Scientist: The target is a bacterial reactive intermediate/imine deaminase.

Target sequence: MNEPDTRAPIEYFPGGRPGSPFSRAVRVGDTLYLSGQIGNRADGTKADDLAGQTRQTMENIKAELAAFGLGMDAIFKCTVMLADMDQWRDFNAVYLEYFAPDRLPARSAFGADKLVGGALTEVECCAYMPGNNA

Starting minibinder sequence: QLRPFTEADRERADEADREAAKLKKKAGGDSSKMSPEDRKAYMENIKNYLRIELPQFAEASIATFERVEEARLQ

This is the structural model for those sequences.
């Protein structure tokens, strides 16, 4: 390329299934935007309760970040959706296990009538991923 | 076809994650600073972790990881 690209680079990492209507992640500059995760285990099942689903959700986020060479400490923003906001204490008890207490991500949390696959929680994160050639 | 995720799978994934984290911490959080021996072990532990935790996306995830880590050596 003879001319520098003056637009911020945007890199799309496709979803796993053909025809998926979203990317697994999108990188814009130094920020990685992950699609929301739910508590599906590797075999496609979910725990029966919120605590188990939260744990698996956070483990799924951790695994997604590992594919980018990142750990949970790269996360700076989370959006939390709960099927039942009365369970936010139970959610927080597990969620907080994944972050250092002095480095908690910025967060919004709210209730949703239904989540995909009947999930009790869904968590969407953004992570800091500095440029490869910066 | 999905096979059941066993307790042994969880233990193997957790072991790989712990070993990779130990190696990364030893390098000050920067995988480009690892010795060649430590980097080889780090890469294998992350790949094993991805195969266990993301079996449906393992090859794509590993390919992404390899590309990202190669770029860090710039």
């Amino acid at each position: 390329m003879n001319e520098p690209d003056t637009r911020a680079p945007i890199e799309y990492f496709p979803g796993g299934r053909p025809g998926s209507p979203f990317s697994r992640a999108v990188r814009v500059g130094d920020t990685l935007y992950l699609s929301g995760q739910i508590g599906n285990r590797a075999d496609g099942t979910k725990a029966d309760d919120l605590a188990g689903q939260t744990r698996q959700t956070m483990e799924n986020i951790k695994a997604e970040l590992a594919a980018f060479g990142l750990g949970m400490d790269a996360i700076f923003k989370c959006t939390v959706m709960l099927a039942d906001m009365d369970q936010w204490r139970d959610f927080n008890a597990v969620y907080l296990e994944y972050f250092a207490p002095d480095r908690l991500p910025a967060r919004s949390a709210f209730g949703a009538d239904k989540l995909v696959g009947g999930a009790l929680t869904e968590v969407e994160c953004c992570a800091y991923m500095p440029g490869n050639n910066a | 076809q999905l096979r059941p995720f066993t307790e042994a799978d969880r233990e193997r994934a957790d072991e790989a994650d712990r070993e990779a984290a130990k190696l990364k911490k030893k390098a000050g959080g920067d995988s480009s600073k690892m010795s060649p021996e430590d980097r080889k072990a780090y890469m294998e532990n992350i790949k094993n972790y991805l195969r266990i935790e993301l079996p449906q996306f393992a090859e794509a995830s590993i390919a992404t990881f390899e590309r990202v880590e190669e770029a860090r050596l710039q």

Colleague: All structures and binding effects here are computed rather than measured, so they may be mistaken.

Scientist: What happens with the binder mutations R10E in helix 1 and I52E in helix 2?

Colleague: The variant ranks lower, so the starting sequence remains the working design. Arg10 grazes target Gln56, whereas Glu10 has no stable partner. Position 52 only brushes target Ala42 either way. Such faint contacts explain little, though added negative charge may be unwelcome.

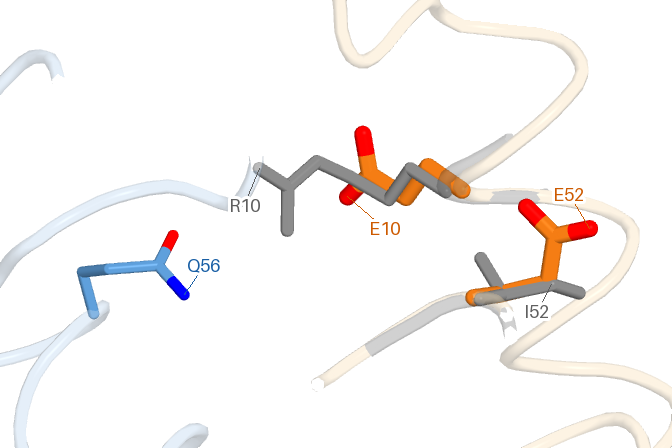
R10E and I52E with target Gln56, showing old side chains in gray, new ones in orange and target residues in blue. Here and below, any dashes link polar atoms that lie close in one sampled model; the text follows the consensus of the predictions, so the two can differ.

Scientist: How about F57Q, in the loop before helix 3, with A60E in that helix?

Colleague: This pair ranks higher and enters the working design. Phe57 rests on target Gly16, while Gln57 hydrogen-bonds to target Glu64. Glu60 only skims target Pro14 and Arg24. An amide may suit this polar edge better than a ring, but neither mutation is tested alone.

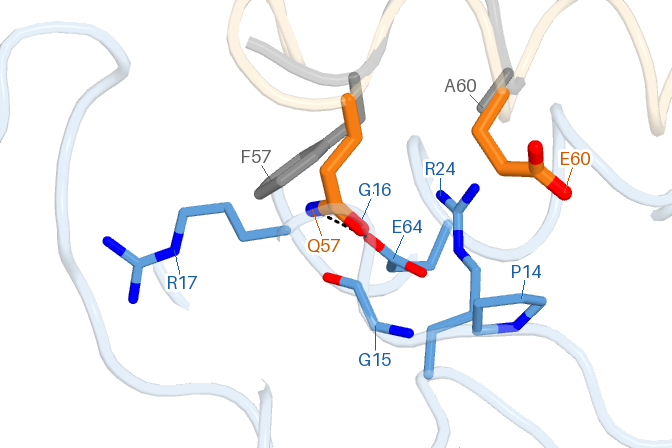
F57Q and A60E with target Pro14, Gly16, Arg24 and Glu64.

Scientist: And R3L in the opening loop, with S61R in helix 3?

Colleague: The ranking hardly moves, and neither is kept. Leu3 gives up a faint contact with target Asp43. Ser61 hydrogen-bonds to target Arg24; Arg61 instead forms a salt bridge with target Glu64 and lies against target Ala67 and Arg24. Repulsion between the arginines may offset the gains.

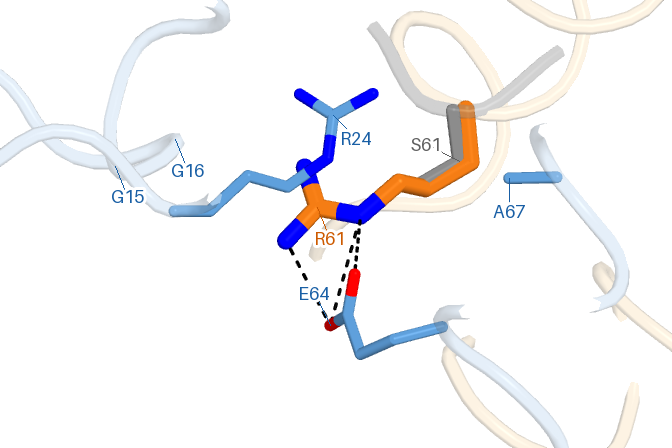
S61R with target Arg24, Glu64 and Ala67.

Scientist: What do S61L and F65W, both in helix 3, do?

Colleague: They are expected to hurt badly and are dropped. In the working design, Ser61 bonds to target Arg24, and Phe65 sits on target Ala67 and Gly69. Leucine lacks serine's hydroxyl and tryptophan needs more room, but the variant cannot be placed reliably on the target, so its contacts are unknown.

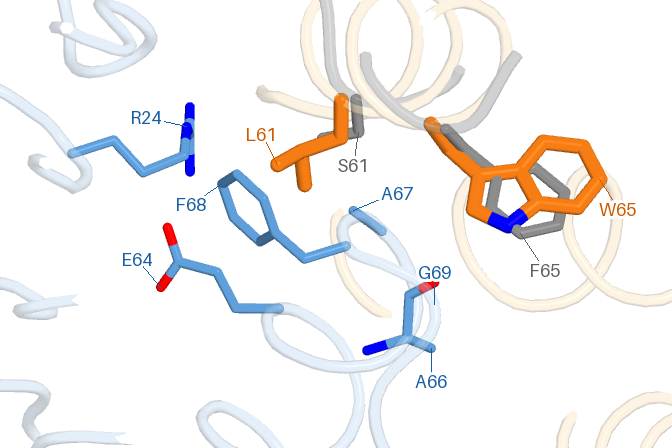
S61L and F65W with target Arg24, Glu64, Ala67 and Gly69.

Scientist: What about D17Y alone, in helix 1?

Colleague: It is expected to help and is carried forward. Asp17's salt bridge with target Lys62 gives way to tyrosine packing against that lysine, whose long hydrocarbon stem may suit a ring. Elsewhere, binder Arg10 gains a salt bridge with target Glu59, and binder Tyr49 a hydrogen bond to the backbone of target Ala63. Some contacts disappear, including binder Gln57's bond to target Glu64.

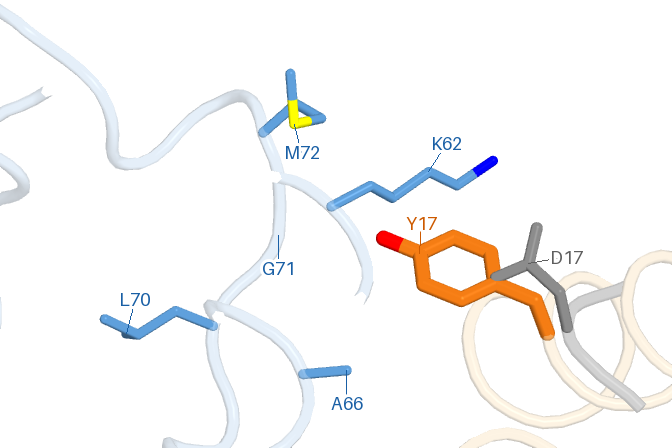
D17Y with target Lys62, Ala66 and Met72.

Scientist: How does V68I in helix 3 fare?

Colleague: It ranks about level, so valine stays. Both side chains nestle against target Phe68 and Met129, and the extra carbon apparently adds little.

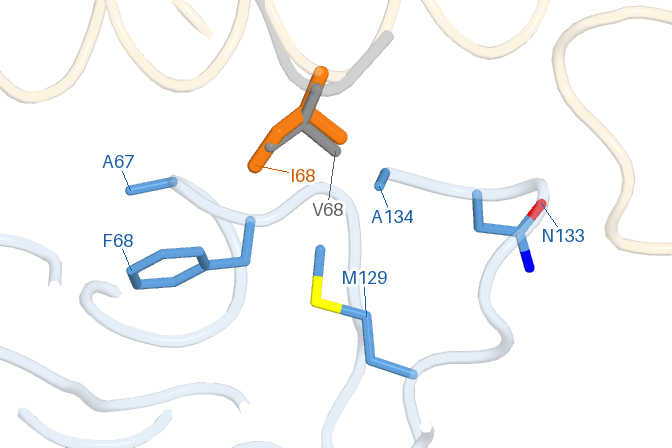
V68I with target Phe68 and Met129.

Scientist: Suppose A16L in helix 1 comes with E53M in helix 2?

Colleague: That ranks higher, and both join the working design. Glu53 touches target Ala63 but sits near the like charge of target Glu59. Met53 packs against both, plausibly replacing repulsion with a flexible, uncharged surface. Binder Phe5 also gains packing on target Arg41 and Asp43. Position 16 has no lasting contact either way, though an indirect contribution remains possible.

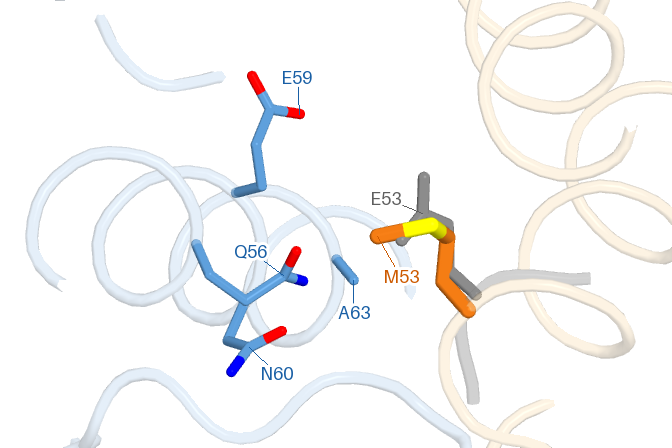
E53M with target Glu59 and Ala63.

Scientist: What comes of Y49A in helix 2 and A71L in helix 3?

Colleague: The pair ranks lower and is set aside. Tyr49 covers target Ala63 and Ala66 and bonds to the former's backbone; alanine does none of this. Leu71 merely grazes target Asn132. Uncovering those small residues on the target helix is the likelier cost.

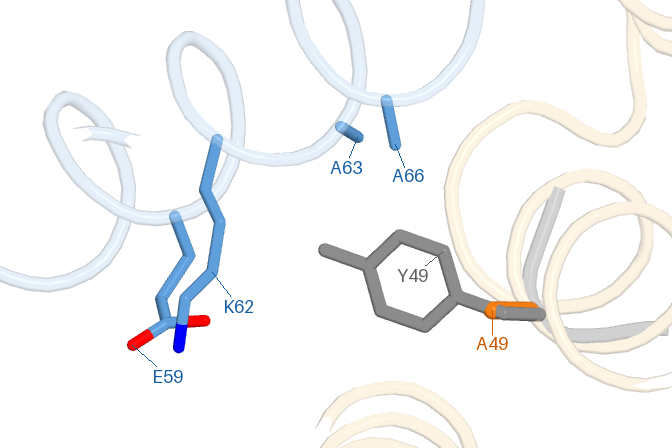
Y49A with target Ala63 and Ala66.

Scientist: And P55Y, in the loop after helix 2, with R67V in helix 3?

Colleague: They are expected to hurt, so neither stays. Pro55 fits against target Ala42, which tyrosine hardly reaches, and Val67 loses arginine's salt bridge with target Glu11. Either loss could matter, as could removing proline's constraint on the loop.

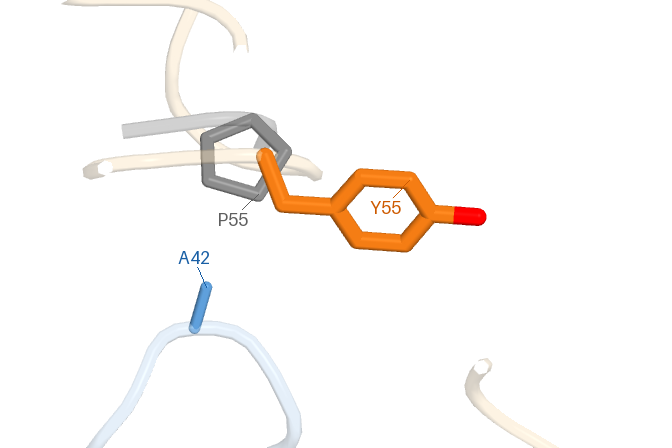
P55Y with target Ala42.

Scientist: What about A71Q and R72F, near the end of helix 3?

Colleague: No real change is expected, and the working design stands. Gln71 brushes target Arg27 and Asn132, where alanine has no steady partner. Phe72 trades arginine's hydrogen bond to the backbone of target Phe68 for glancing contacts nearby, suggesting that this bond is dispensable.

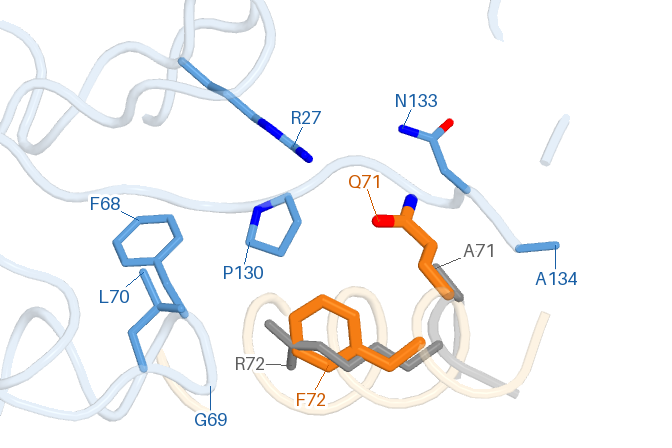
A71Q and R72F with target Arg27, Phe68, Gly69 and Pro130.

Scientist: How do Y17T in helix 1 and I52F in helix 2 compare?

Colleague: They rank far lower and are discarded. Thr17 still touches target Lys62 and even hydrogen-bonds to it, while Phe52, like isoleucine, only skims target Ala42. The contacts don't explain so large a drop. Losing the ring at 17 would fit the D17Y result, but Phe52 may share the blame.

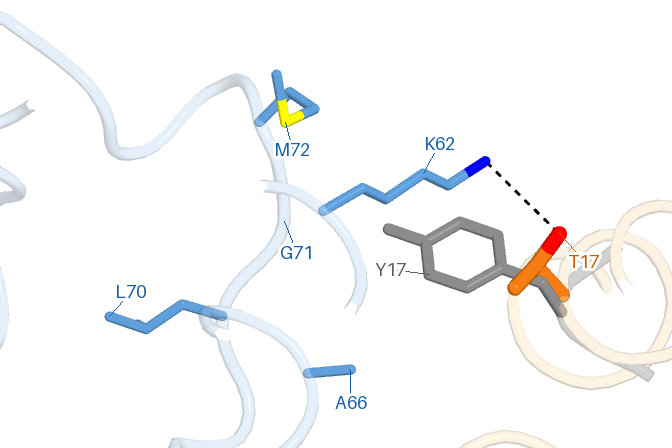
Y17T with target Lys62, Ala66 and Met72.

Scientist: Take L2E in the opening loop, plus A71E in helix 3.

Colleague: That ranks about the same and isn't adopted. Glu2 keeps leucine's packing against target Asp43 and adds a hydrogen bond to the backbone of target Gly44. Glu71 just reaches target Asn132. A bond near the chain's end may be worth little when water competes for it.

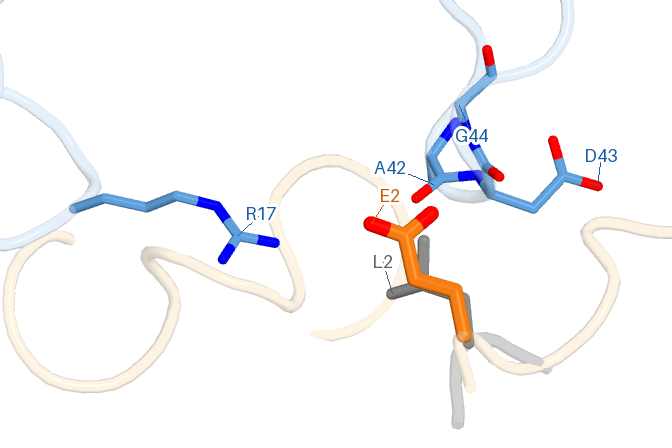
L2E with target Asp43 and Gly44.

Scientist: What if Y49A is paired with M53R, also in helix 2?

Colleague: That is expected to hurt greatly, so Tyr49 and Met53 remain. Ala49 again abandons target Ala63 and Ala66. Arg53 keeps methionine's packing partners and adds a salt bridge with target Glu59, yet binder Phe5 loses its hold on target Arg41 and Asp43. The fall exceeds that of the earlier Y49A variant, hinting that arginine adds a cost despite its complementary charge.

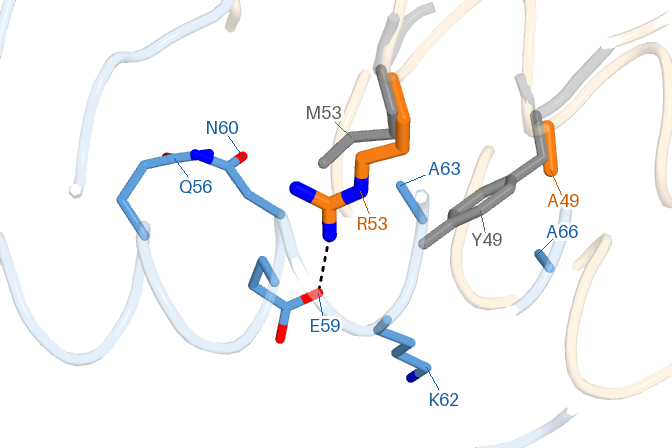
Y49A and M53R with target Glu59, Ala63 and Ala66.

Scientist: And Y42L with I46R, earlier in helix 2?

Colleague: The variant ranks lower and is left behind. Leu42 loses tyrosine's light touch on target Gly69. Arg46 presses on target Ala66, which isoleucine only grazes, while binder Leu50 loses that same alanine and binder Tyr49 loses its hydrogen bond. The long arginine may be displacing its neighbours.

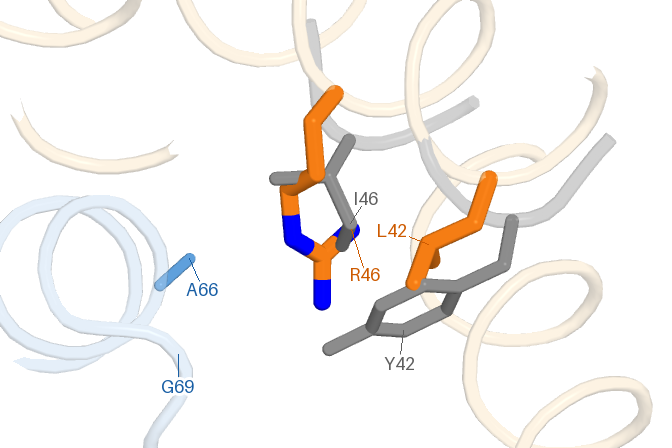
Y42L and I46R with target Ala66 and Gly69.

Scientist: What does T64L do in helix 3?

Colleague: It leaves the ranking essentially unchanged, so threonine is retained. Both residues lie against target Phe13 and Phe68, and leucine also reaches target Ala67. This aromatic patch seems to accept a larger nonpolar group without rewarding it.

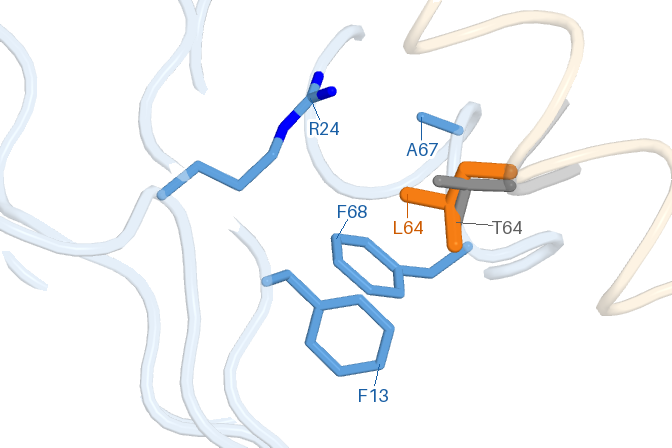
T64L with target Phe13, Ala67 and Phe68.

Scientist: How about F5R in the opening loop and R10H in helix 1?

Colleague: Together they are expected to hurt, and both are rejected. Phe5 lies along target Arg41, Ala42 and Asp43, with a backbone hydrogen bond to the aspartate; Arg5 makes only faint contacts. Arg10 by now has a hydrogen bond to target Gln56 and a salt bridge with target Glu59, and the shorter histidine keeps neither. Either set of losses could account for the result.

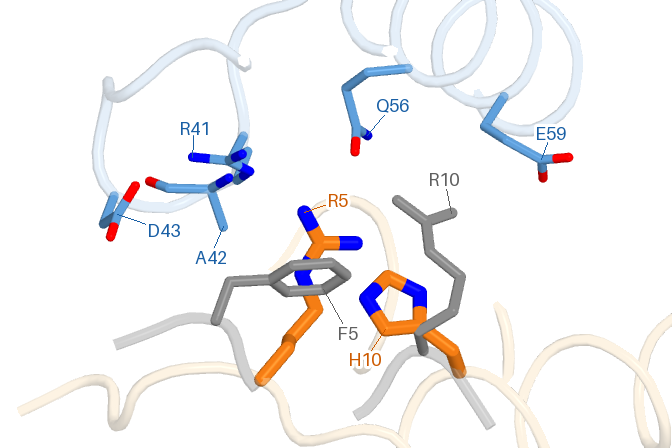
F5R and R10H with target Arg41, Ala42, Asp43, Gln56 and Glu59.

Scientist: What about F65W by itself, in helix 3?

Colleague: It ranks lower, so Phe65 stays. Tryptophan preserves the packing on target Ala67 and Gly69 and the backbone-to-backbone bond with that alanine, but binder Leu50 comes off target Ala66. The larger ring may disturb the fit nearby. The steeper fall alongside S61L suggests that leucine added harm, although the working design has since changed.

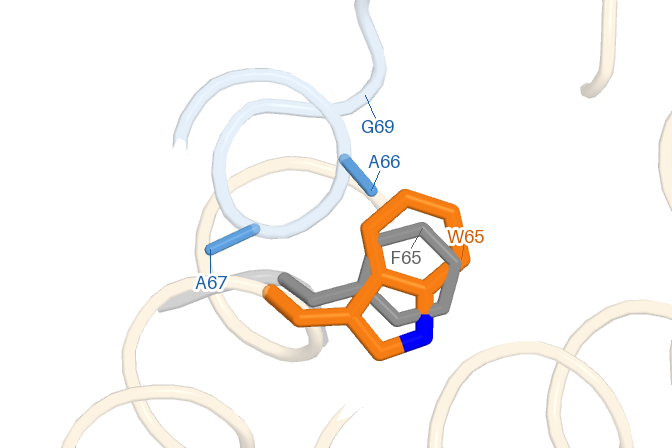
F65W with target Ala66, Ala67 and Gly69.

Scientist: And M53F in helix 2, with Q57E in the following loop?

Colleague: This combination is expected to hurt and isn't kept. Phe53 meets target Glu59 and Ala63 as methionine does, but binder Phe5 and Leu50 each lose a contact. Glu57 rests on target Gly16, as glutamine now does, while bringing negative charge near target Glu64. A rigid ring, repulsion or both may be responsible.

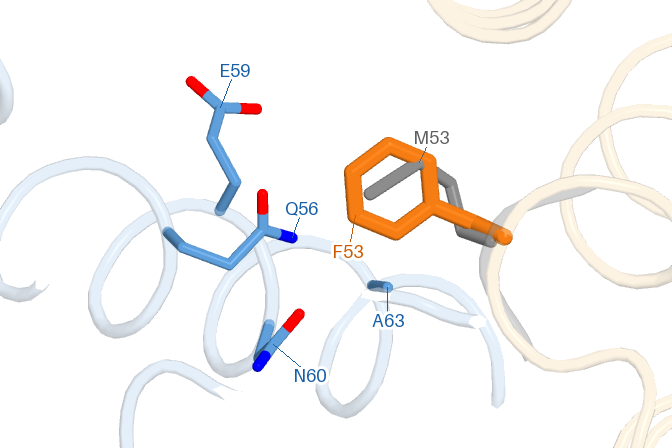
M53F with target Glu59 and Ala63.

Scientist: What happens with L54E in that loop and F65L in helix 3?

Colleague: They roughly tie with the working design, which stays as it is. Glu54 exchanges leucine's packing on target Ala63 for a salt bridge with target Arg24, perhaps offset by nearby target Glu64. Leu65 keeps the backbone bond and packing with target Ala67 but loses target Gly69. Binder Leu50 leaves target Ala66 here too, so that loss alone seems insufficient to explain the earlier drops.

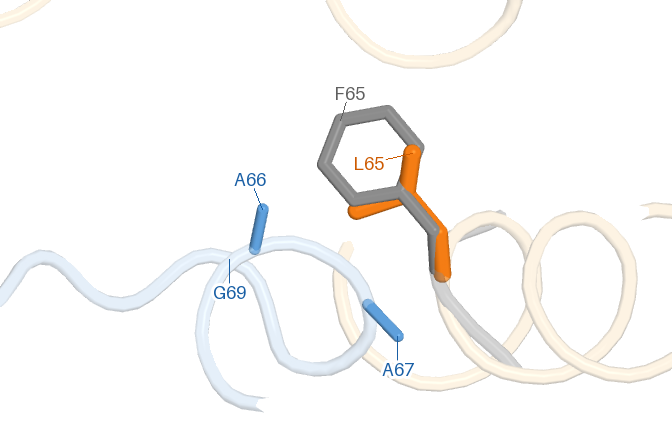
F65L with target Ala66, Ala67 and Gly69.

Scientist: Which design is best overall?

Colleague: The one carrying F57Q, A60E, D17Y, A16L and E53M. It ranks far higher than the start, and its interface is predicted with confidence.

Final sequence: QLRPFTEADRERADELYREAAKLKKKAGGDSSKMSPEDRKAYMENIKNYLRIMLPQQAEESIATFERVEEARLQ

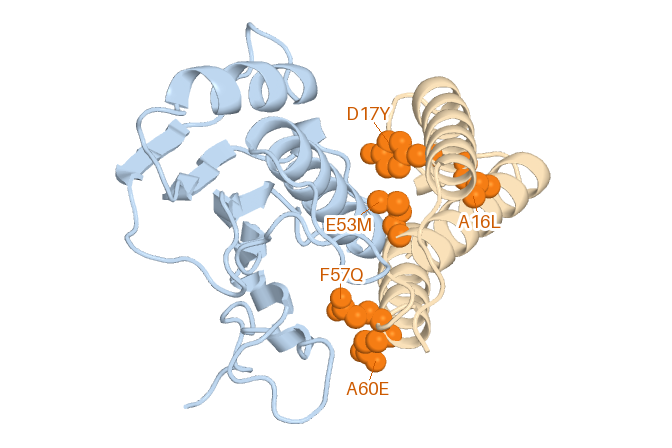
The final complex, with the target in pale blue, the binder in pale orange and side chains that differ from the start as orange spheres.

Scientist: So what does this target want from a binder?

Colleague: The predictions favor covering the target helix around Glu59, Lys62, Ala63, Ala66 and Ala67 with uncharged side chains. On the binder, that means tyrosines at 17 and 49, leucine at 50, flexible methionine at 53, and phenylalanine or perhaps leucine at 65.

Around that centre, they favor binder Phe5 and Pro55 against the target loop containing Ala42, and a neutral amide at binder position 57. Binder Arg10 and Arg67 pair with target Glu59 and Glu11, respectively, and binder Ser61 with target Arg24. Binder positions 64 and 68 tolerate somewhat larger nonpolar groups without an expected gain.

The predictions argue against tryptophan at 65 and, less certainly because the mutations come in pairs, against removing the rings at 5, 17 or 49, putting a charge or a rigid ring at 53, or placing an acid at 10 or 57. An extra salt bridge or hydrogen bond is no assurance of better predicted binding, especially when packing is lost along the way.